Engineer: The target is a pyridoxamine 5'-phosphate oxidase putative domain-containing protein from the Terrabacteria group, possibly just one domain of it.

Target sequence: MSTQQFTRNIDLDSARDLLERVPRACIGFADAQGPQAQPVTFVWLDKRYFIGIPDAVKRQPDAGQEVVLLVDEGVFFYDLRAVYVRGHVQPTLPPPNAQGSHRWFELFPIKIVAWDYGTLHEVEVPDEH

Starting minibinder: MSEEEKIIESLEEALEALALFDIEETGSWPKAVVGLFPRVFAFAEFYDISDDKAWEVFKNVKRFVKDEFKILKKFNFDEEEE

A model of the two together, with the target as the first chain:
């Protein structure tokens, strides 16, 4: 059974420029101290997701840990767009032209959603499980 | 304190730190609040927090950001009066 609803979700290809320009990015994950959010350097290369976290940051995700990456841009709500990527990270070598002292991870997605808050459009919602 | 309340408190603290970072980068608390919106709901989904609780988190962090900006603005204006 499908449910008709309106959403701000868009196809990832419609938000490709956001992943390529990377106006700002952060990740969310949990450790023994609870939820953590961290600004990150993000590189999208060959449709792969690379996340750089400064070495000085004490709370780093573990190898294999599930995280959520958010890349967003907007000055007002009507021009706000975001890409949400949930997946698992593994330590990796820095991508080409990486700068700064960062610990690098590759994110292997399990769920990707793109939003455009300035638009409302109808989508078919599939079963969740 | 319930486990959910501990999670929410920790999430609020993390988002507050992230919003302060955005203020430092953009110089604008309104822009930091706009960026807060997708983050609160994306992270609430990840931590399995209800939409009602996510709205409370958003409002609490938004209030924090506005209060911090007022403090910083007052401090800077008072020192740069002349």

Analyst: All structures and outcomes here are computed predictions, and no binding has been measured.

Engineer: The first step is R39S. Arg39, on binder helix 2, lies against the target's Cys26 and Leu70 and forms a salt bridge with Asp72, near the like-charged Arg24. Is predicted binding impaired?

Analyst: Yes, severely. No reliable bound arrangement emerges. Serine is probably too short to replace either the packing or the charge pairing. The starting design remains the template.

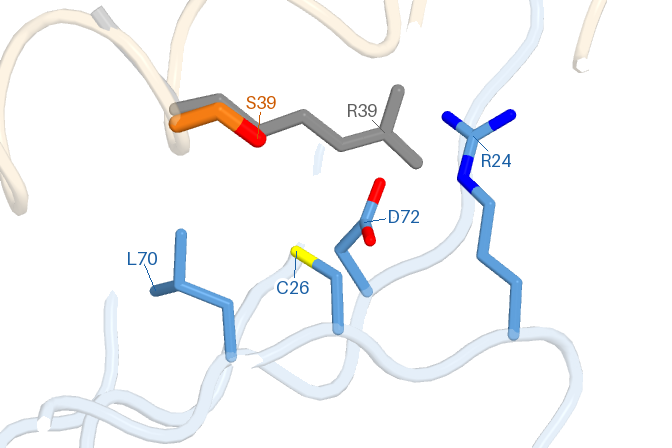
R39S near the target's Arg24, Cys26, Leu70 and Asp72, with the old side chain gray, the new one orange and target residues blue. These views use one predicted model apiece and draw its polar contacts as dashes; the description keeps to bonds found in a majority of the models.

Engineer: Binder Tyr47, on helix 2, touches the target's Phe29 and Pro35 and hydrogen-bonds to the Phe29 backbone. Is the Y47F variant expected to bind worse?

Analyst: No, better. Phenylalanine keeps both neighbors and adds the target's Ala30, while binder Ser10 gains a hydrogen bond to the target's Gln33 backbone. Without the hydroxyl, the ring may settle better on this nonpolar patch. Y47F enters the template.

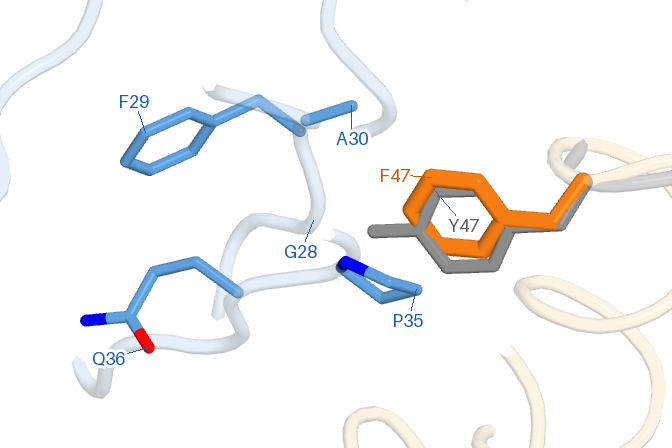
Y47F with the target's Phe29, Ala30 and Pro35.

Engineer: R39L replaces the arginine beside the target's Cys26, Leu70 and Asp72. Can it be regarded as beneficial?

Analyst: No, it is predicted to be highly detrimental, with no dependable placement of the binder. Neither serine nor hydrophobic leucine substitutes, suggesting that arginine's reach, charge or both matter. Arg39 stays.

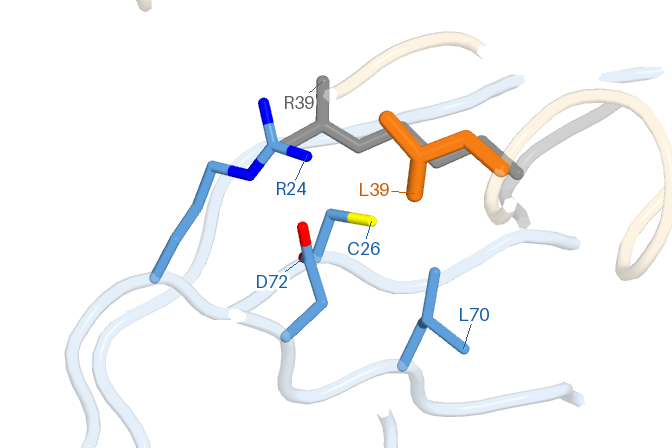
R39L with the target's Arg24, Cys26, Leu70 and Asp72.

Engineer: Binder Ala42, on helix 2, rests against the target's Tyr84 and Trp115. Do you estimate that A42D strengthens, weakens or preserves binding?

Analyst: Weakens, by this estimate. Aspartate touches the target's Leu70 and Tyr84 and hydrogen-bonds to Tyr117, but binder Asp22 and Lys31 lose their links to the target's Arg24. A larger, charged group may fit this hydrophobic spot poorly. We keep alanine.

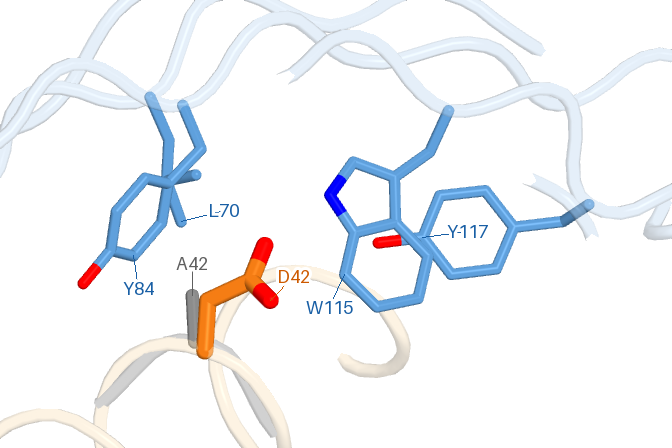
A42D with the target's Leu70, Tyr84, Trp115 and Tyr117.

Engineer: Binder Glu45, on helix 2, forms a salt bridge with the target's Lys111. Does E45R improve binding, or is it a liability?

Analyst: Neither; it's neutral in the prediction. Arginine finds no lasting partner, so the bridge seems dispensable, perhaps because water competes for it. The template keeps Glu45.

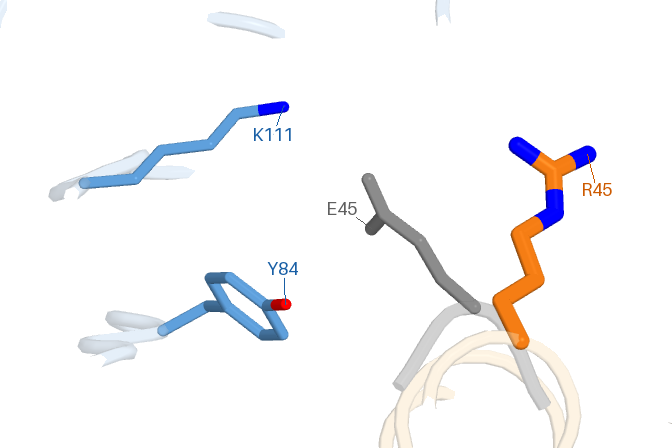
E45R with the target's Tyr84 and Lys111.

Engineer: Phe43, on binder helix 2, covers the target's Cys26, Ile27, Gly28, Ala37 and Val68. Is binding impaired by F43T?

Analyst: Yes, predicted binding is greatly impaired, and the complex has no convincing arrangement. Glycine and other small strand residues leave room for a ring, which threonine probably cannot fill. Phe43 stays.

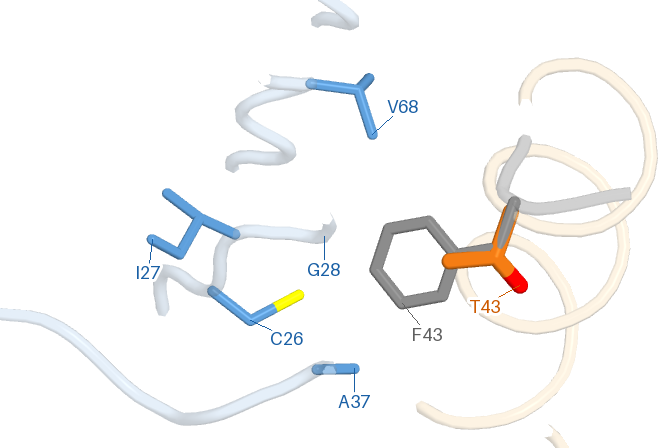
F43T with the target's Cys26, Ile27, Gly28, Ala37 and Val68.

Engineer: Binder Phe46, a turn further along, meets the target's Glu66, Val67, Val68 and Arg86. Will the F46L variant bind worse?

Analyst: No, about equally, as modelled. Leucine retains only the target's Glu66 and Val68, so a smaller hydrophobic group seems sufficient here. The template is unchanged.

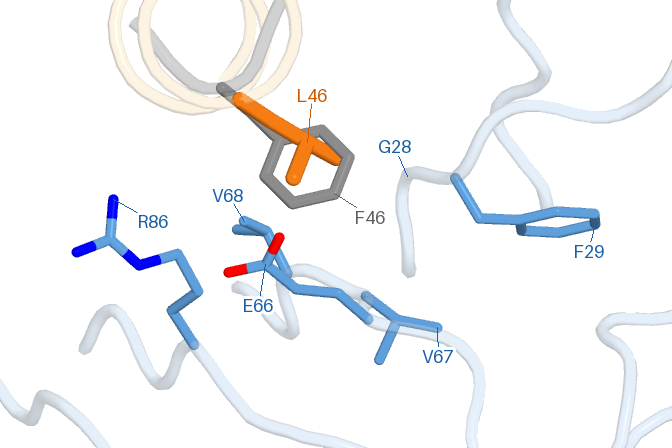
F46L with the target's Glu66, Val67, Val68 and Arg86.

Engineer: Pro38, in binder helix 2, touches the target's Leu70, Leu80, Ala82, Trp115 and Tyr117. Would you call P38A beneficial?

Analyst: Yes, the prediction says it is. Alanine touches just the target's Asp72 and Leu80, but binder Val34, Ala42 and Glu45 gain contacts with the target's Gly74, Leu70 and Tyr84, respectively. Proline cannot donate a backbone hydrogen bond, so replacing it may let the helix sit better. P38A joins the template.

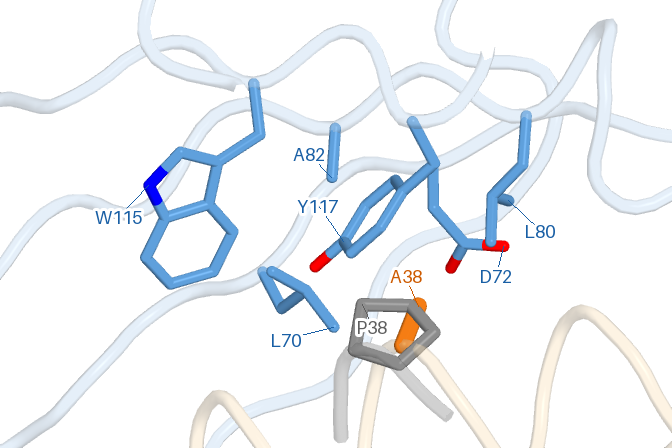
P38A with the target's Leu70, Asp72, Leu80 and Trp115.

Engineer: A38V enlarges that alanine beside the target's Asp72 and Leu80. What is your best estimate of its effect on binding?

Analyst: Preserves it, by this estimate. Valine also reaches the target's Leu70 and Trp115, while binder Phe43, Glu45 and Phe46 give up some contacts. Gains and losses may cancel. Ala38 stays.

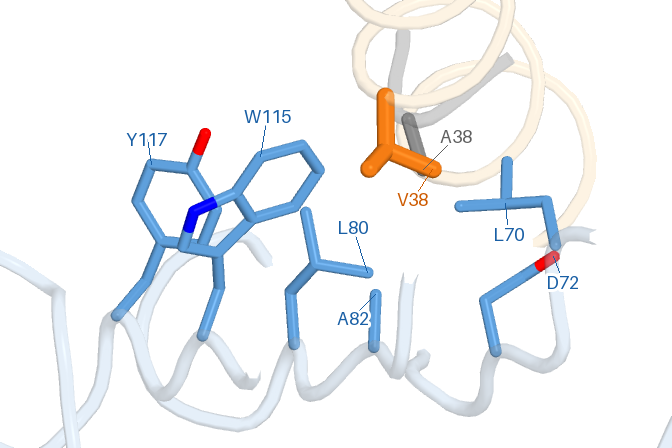
A38V with the target's Leu70, Asp72, Leu80 and Trp115.

Engineer: Binder Ala42 now touches the target's Leu70, Tyr84 and Trp115. Is A42L an improvement or a liability?

Analyst: It's a major predicted liability, and we keep alanine. Leucine has the same neighbors, but binder Ala38 loses the target's Asp72, and binder Phe46 loses a backbone hydrogen bond to the target's Arg86. The bulk may prop the helix away from the surface.

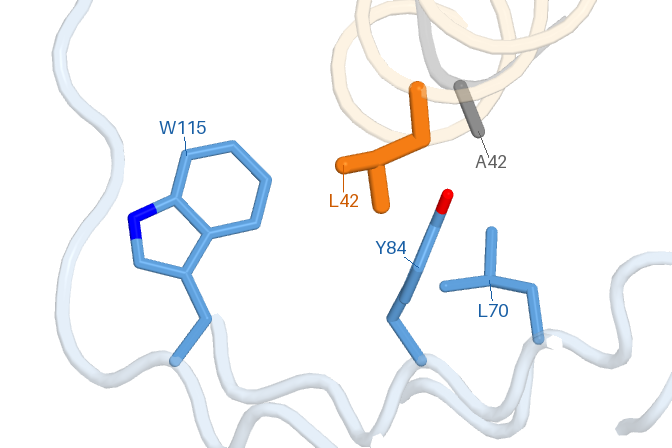
A42L with the target's Leu70, Tyr84 and Trp115.

Engineer: Ala32, on binder helix 2, only grazes the target's Arg24. Does A32K impair binding?

Analyst: Yes, predicted binding is impaired. Lysine makes no persistent contact. The target's Arg24 gains a salt bridge with binder Glu25 but loses its hydrogen bond to the binder's Lys31 backbone. Extra positive charge nearby may be unwelcome, though that is uncertain. Ala32 stays.

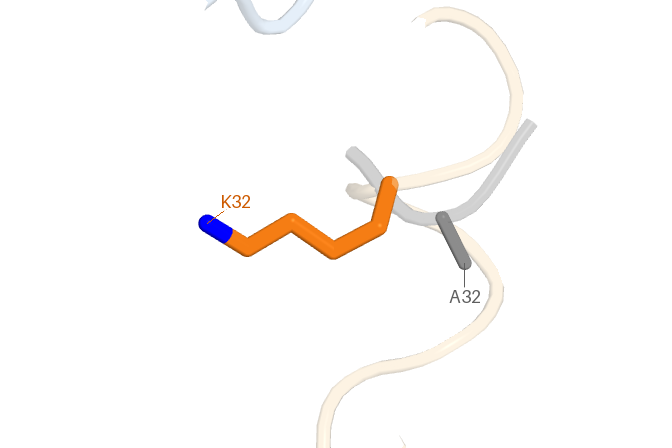
A32K, with no target residue close enough to draw.

Engineer: A42I puts a beta-branched side chain where alanine meets the target's Leu70, Tyr84 and Trp115. Is this variant going to bind worse?

Analyst: Yes, far worse in the prediction. Of those neighbors, isoleucine keeps only Tyr84. Aspartate, leucine and isoleucine all fall short of alanine, pointing to limited room whatever the chemistry. The template holds.

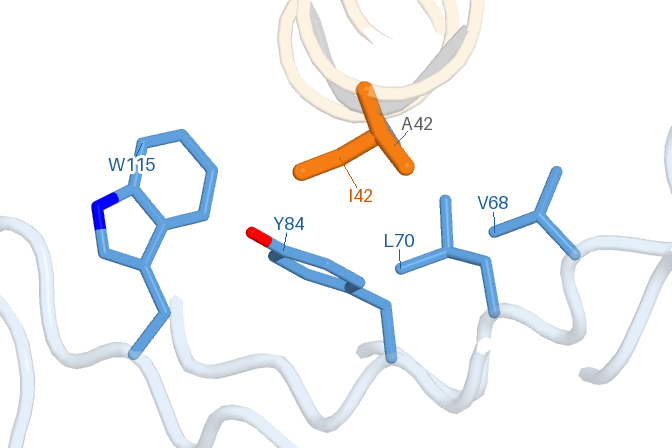
A42I with the target's Val68, Leu70, Tyr84 and Trp115.

Engineer: Leu11, on binder helix 1, leans on the target's Pro35. Can L11I be considered beneficial?

Analyst: No, it is computed to be detrimental. Isoleucine still meets Pro35, while the binder's Lys31 backbone loses its bond to the target's Arg24. The local contacts don't explain the decline. Leu11 stays.

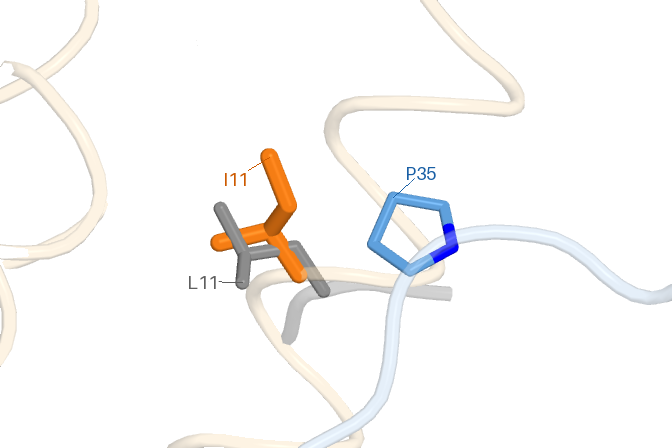
L11I with the target's Pro35.

Engineer: Binder Lys31, on helix 2, touches the target's Val75 and hydrogen-bonds through its backbone to Arg24. Would you expect K31R to strengthen, weaken or preserve binding?

Analyst: Preserve it, by this estimate. Arginine trades Val75 for the target's like-charged Arg24. The backbone bond survives and may matter more than the side chain. We keep lysine.

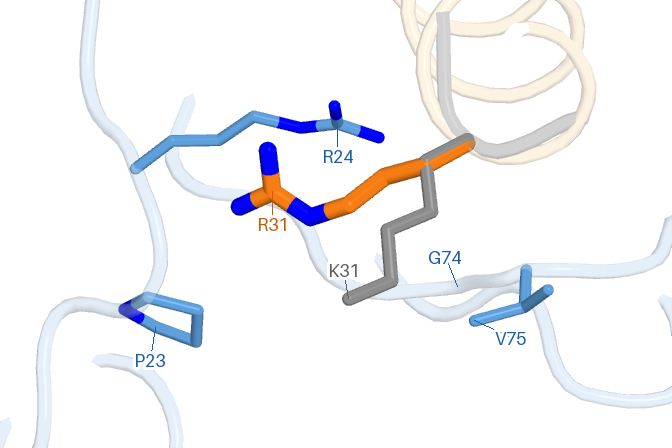
K31R with the target's Arg24, Gly74 and Val75.

Engineer: Ser10, on binder helix 1, also touches the target's Pro35. Does S10P help binding or hurt it?

Analyst: Neither; the modelled effect is neutral. The Pro35 contact remains. Proline often disrupts helices, but seems tolerated here. The template retains serine.

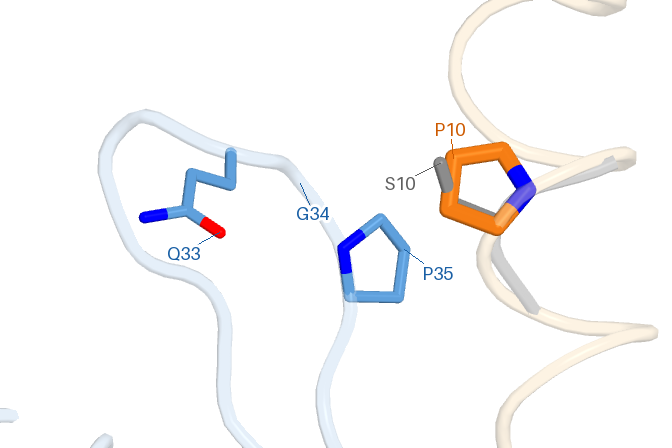
S10P with the target's Gln33, Gly34 and Pro35.

Engineer: Phe41, on binder helix 2, has no consistent contact with the target. Is binding impaired by F41D?

Analyst: Not at all; predicted binding is enhanced. Aspartate forms a salt bridge with the target's Arg8, hydrogen-bonds to Tyr117 and rests against Trp115. These complementary partners probably outweigh contacts lost at binder Ala38, Phe43 and Phe46. F41D goes into the template.

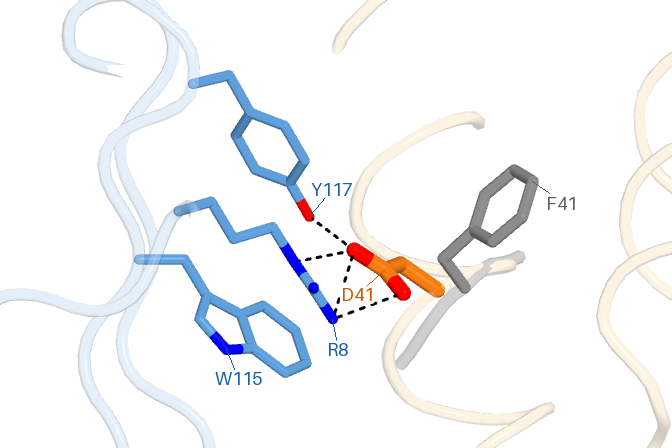
F41D with the target's Arg8, Trp115 and Tyr117.

Engineer: L11Y places a ring where leucine meets the target's Pro35. Should this variant bind worse?

Analyst: Yes, worse, as modelled. Tyrosine keeps that contact, and binder Arg39 regains a salt bridge to the target's Asp72, but binder Val34, Asp41 and Glu45 lose packing. Together with isoleucine's result, this suggests leucine's shape helps position the helices. Leu11 stays.

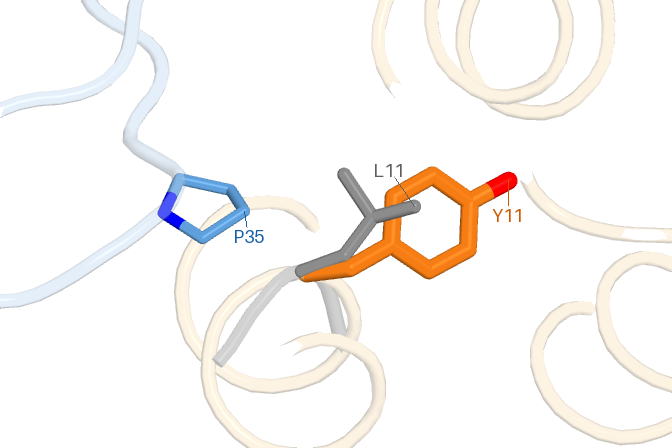
L11Y with the target's Pro35.

Engineer: Binder Asp41 engages the target's Arg8, Trp115 and Tyr117. Can D41W be regarded as beneficial?

Analyst: No, the predicted effect is detrimental. Like the original phenylalanine, tryptophan finds no stable partner, which suggests this site rewards a short acidic group over an aromatic one. Asp41 stays.

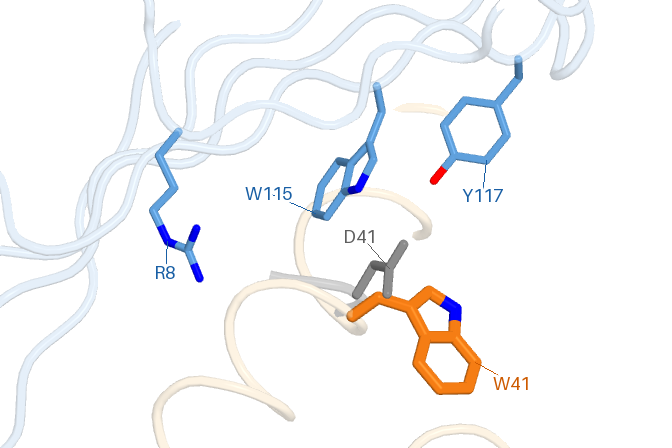
D41W with the target's Arg8, Trp115 and Tyr117.

Engineer: K31R returns, now with Asp41 in the template. The lysine still touches the target's Val75 and bonds through its backbone to Arg24. Does your estimate show stronger, weaker or preserved binding?

Analyst: Preserved, by this estimate. Again Val75 is lost and the backbone bond remains, so the two basic residues appear interchangeable. Lys31 stays.

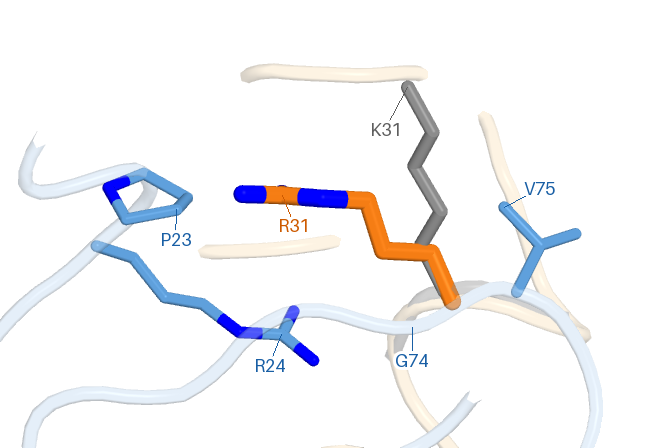
K31R with the target's Pro23, Arg24, Gly74 and Val75.

Engineer: Which design is best overall?

Analyst: The one carrying P38A/F41D/Y47F. It is predicted to bind far better than the starting design, with a confidently modelled interface.

Final sequence: MSEEEKIIESLEEALEALALFDIEETGSWPKAVVGLFARVDAFAEFFDISDDKAWEVFKNVKRFVKDEFKILKKFNFDEEEE

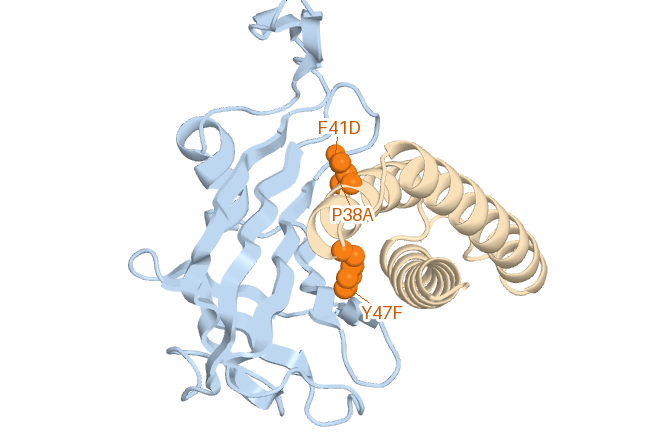
The whole final complex, with the target pale blue, the binder pale orange and side chains that differ from the start as orange spheres.

Engineer: What does this target want from a binder?

Analyst: The predictions favor a helix laid closely across its strands. Binder helix 2 carries the interface with arginine at 39 over the target's Cys26 and Leu70, a large ring at 43 over Gly28, and alanine at 42 against Leu70, Tyr84 and Trp115. Aspartate at binder position 41 suits the target's Arg8 and Tyr117, and phenylalanine at 47 suits its Phe29 and Pro35. Alanine or valine serves at binder position 38, and helix 1 prefers leucine at 11.

Binder positions 10, 31, 45 and 46 tolerate the alternatives tried. The predictions argue against replacing Arg39, shrinking Phe43, enlarging Ala42 or swapping Leu11, and against proline at 38, aromatics at 41 and lysine at 32.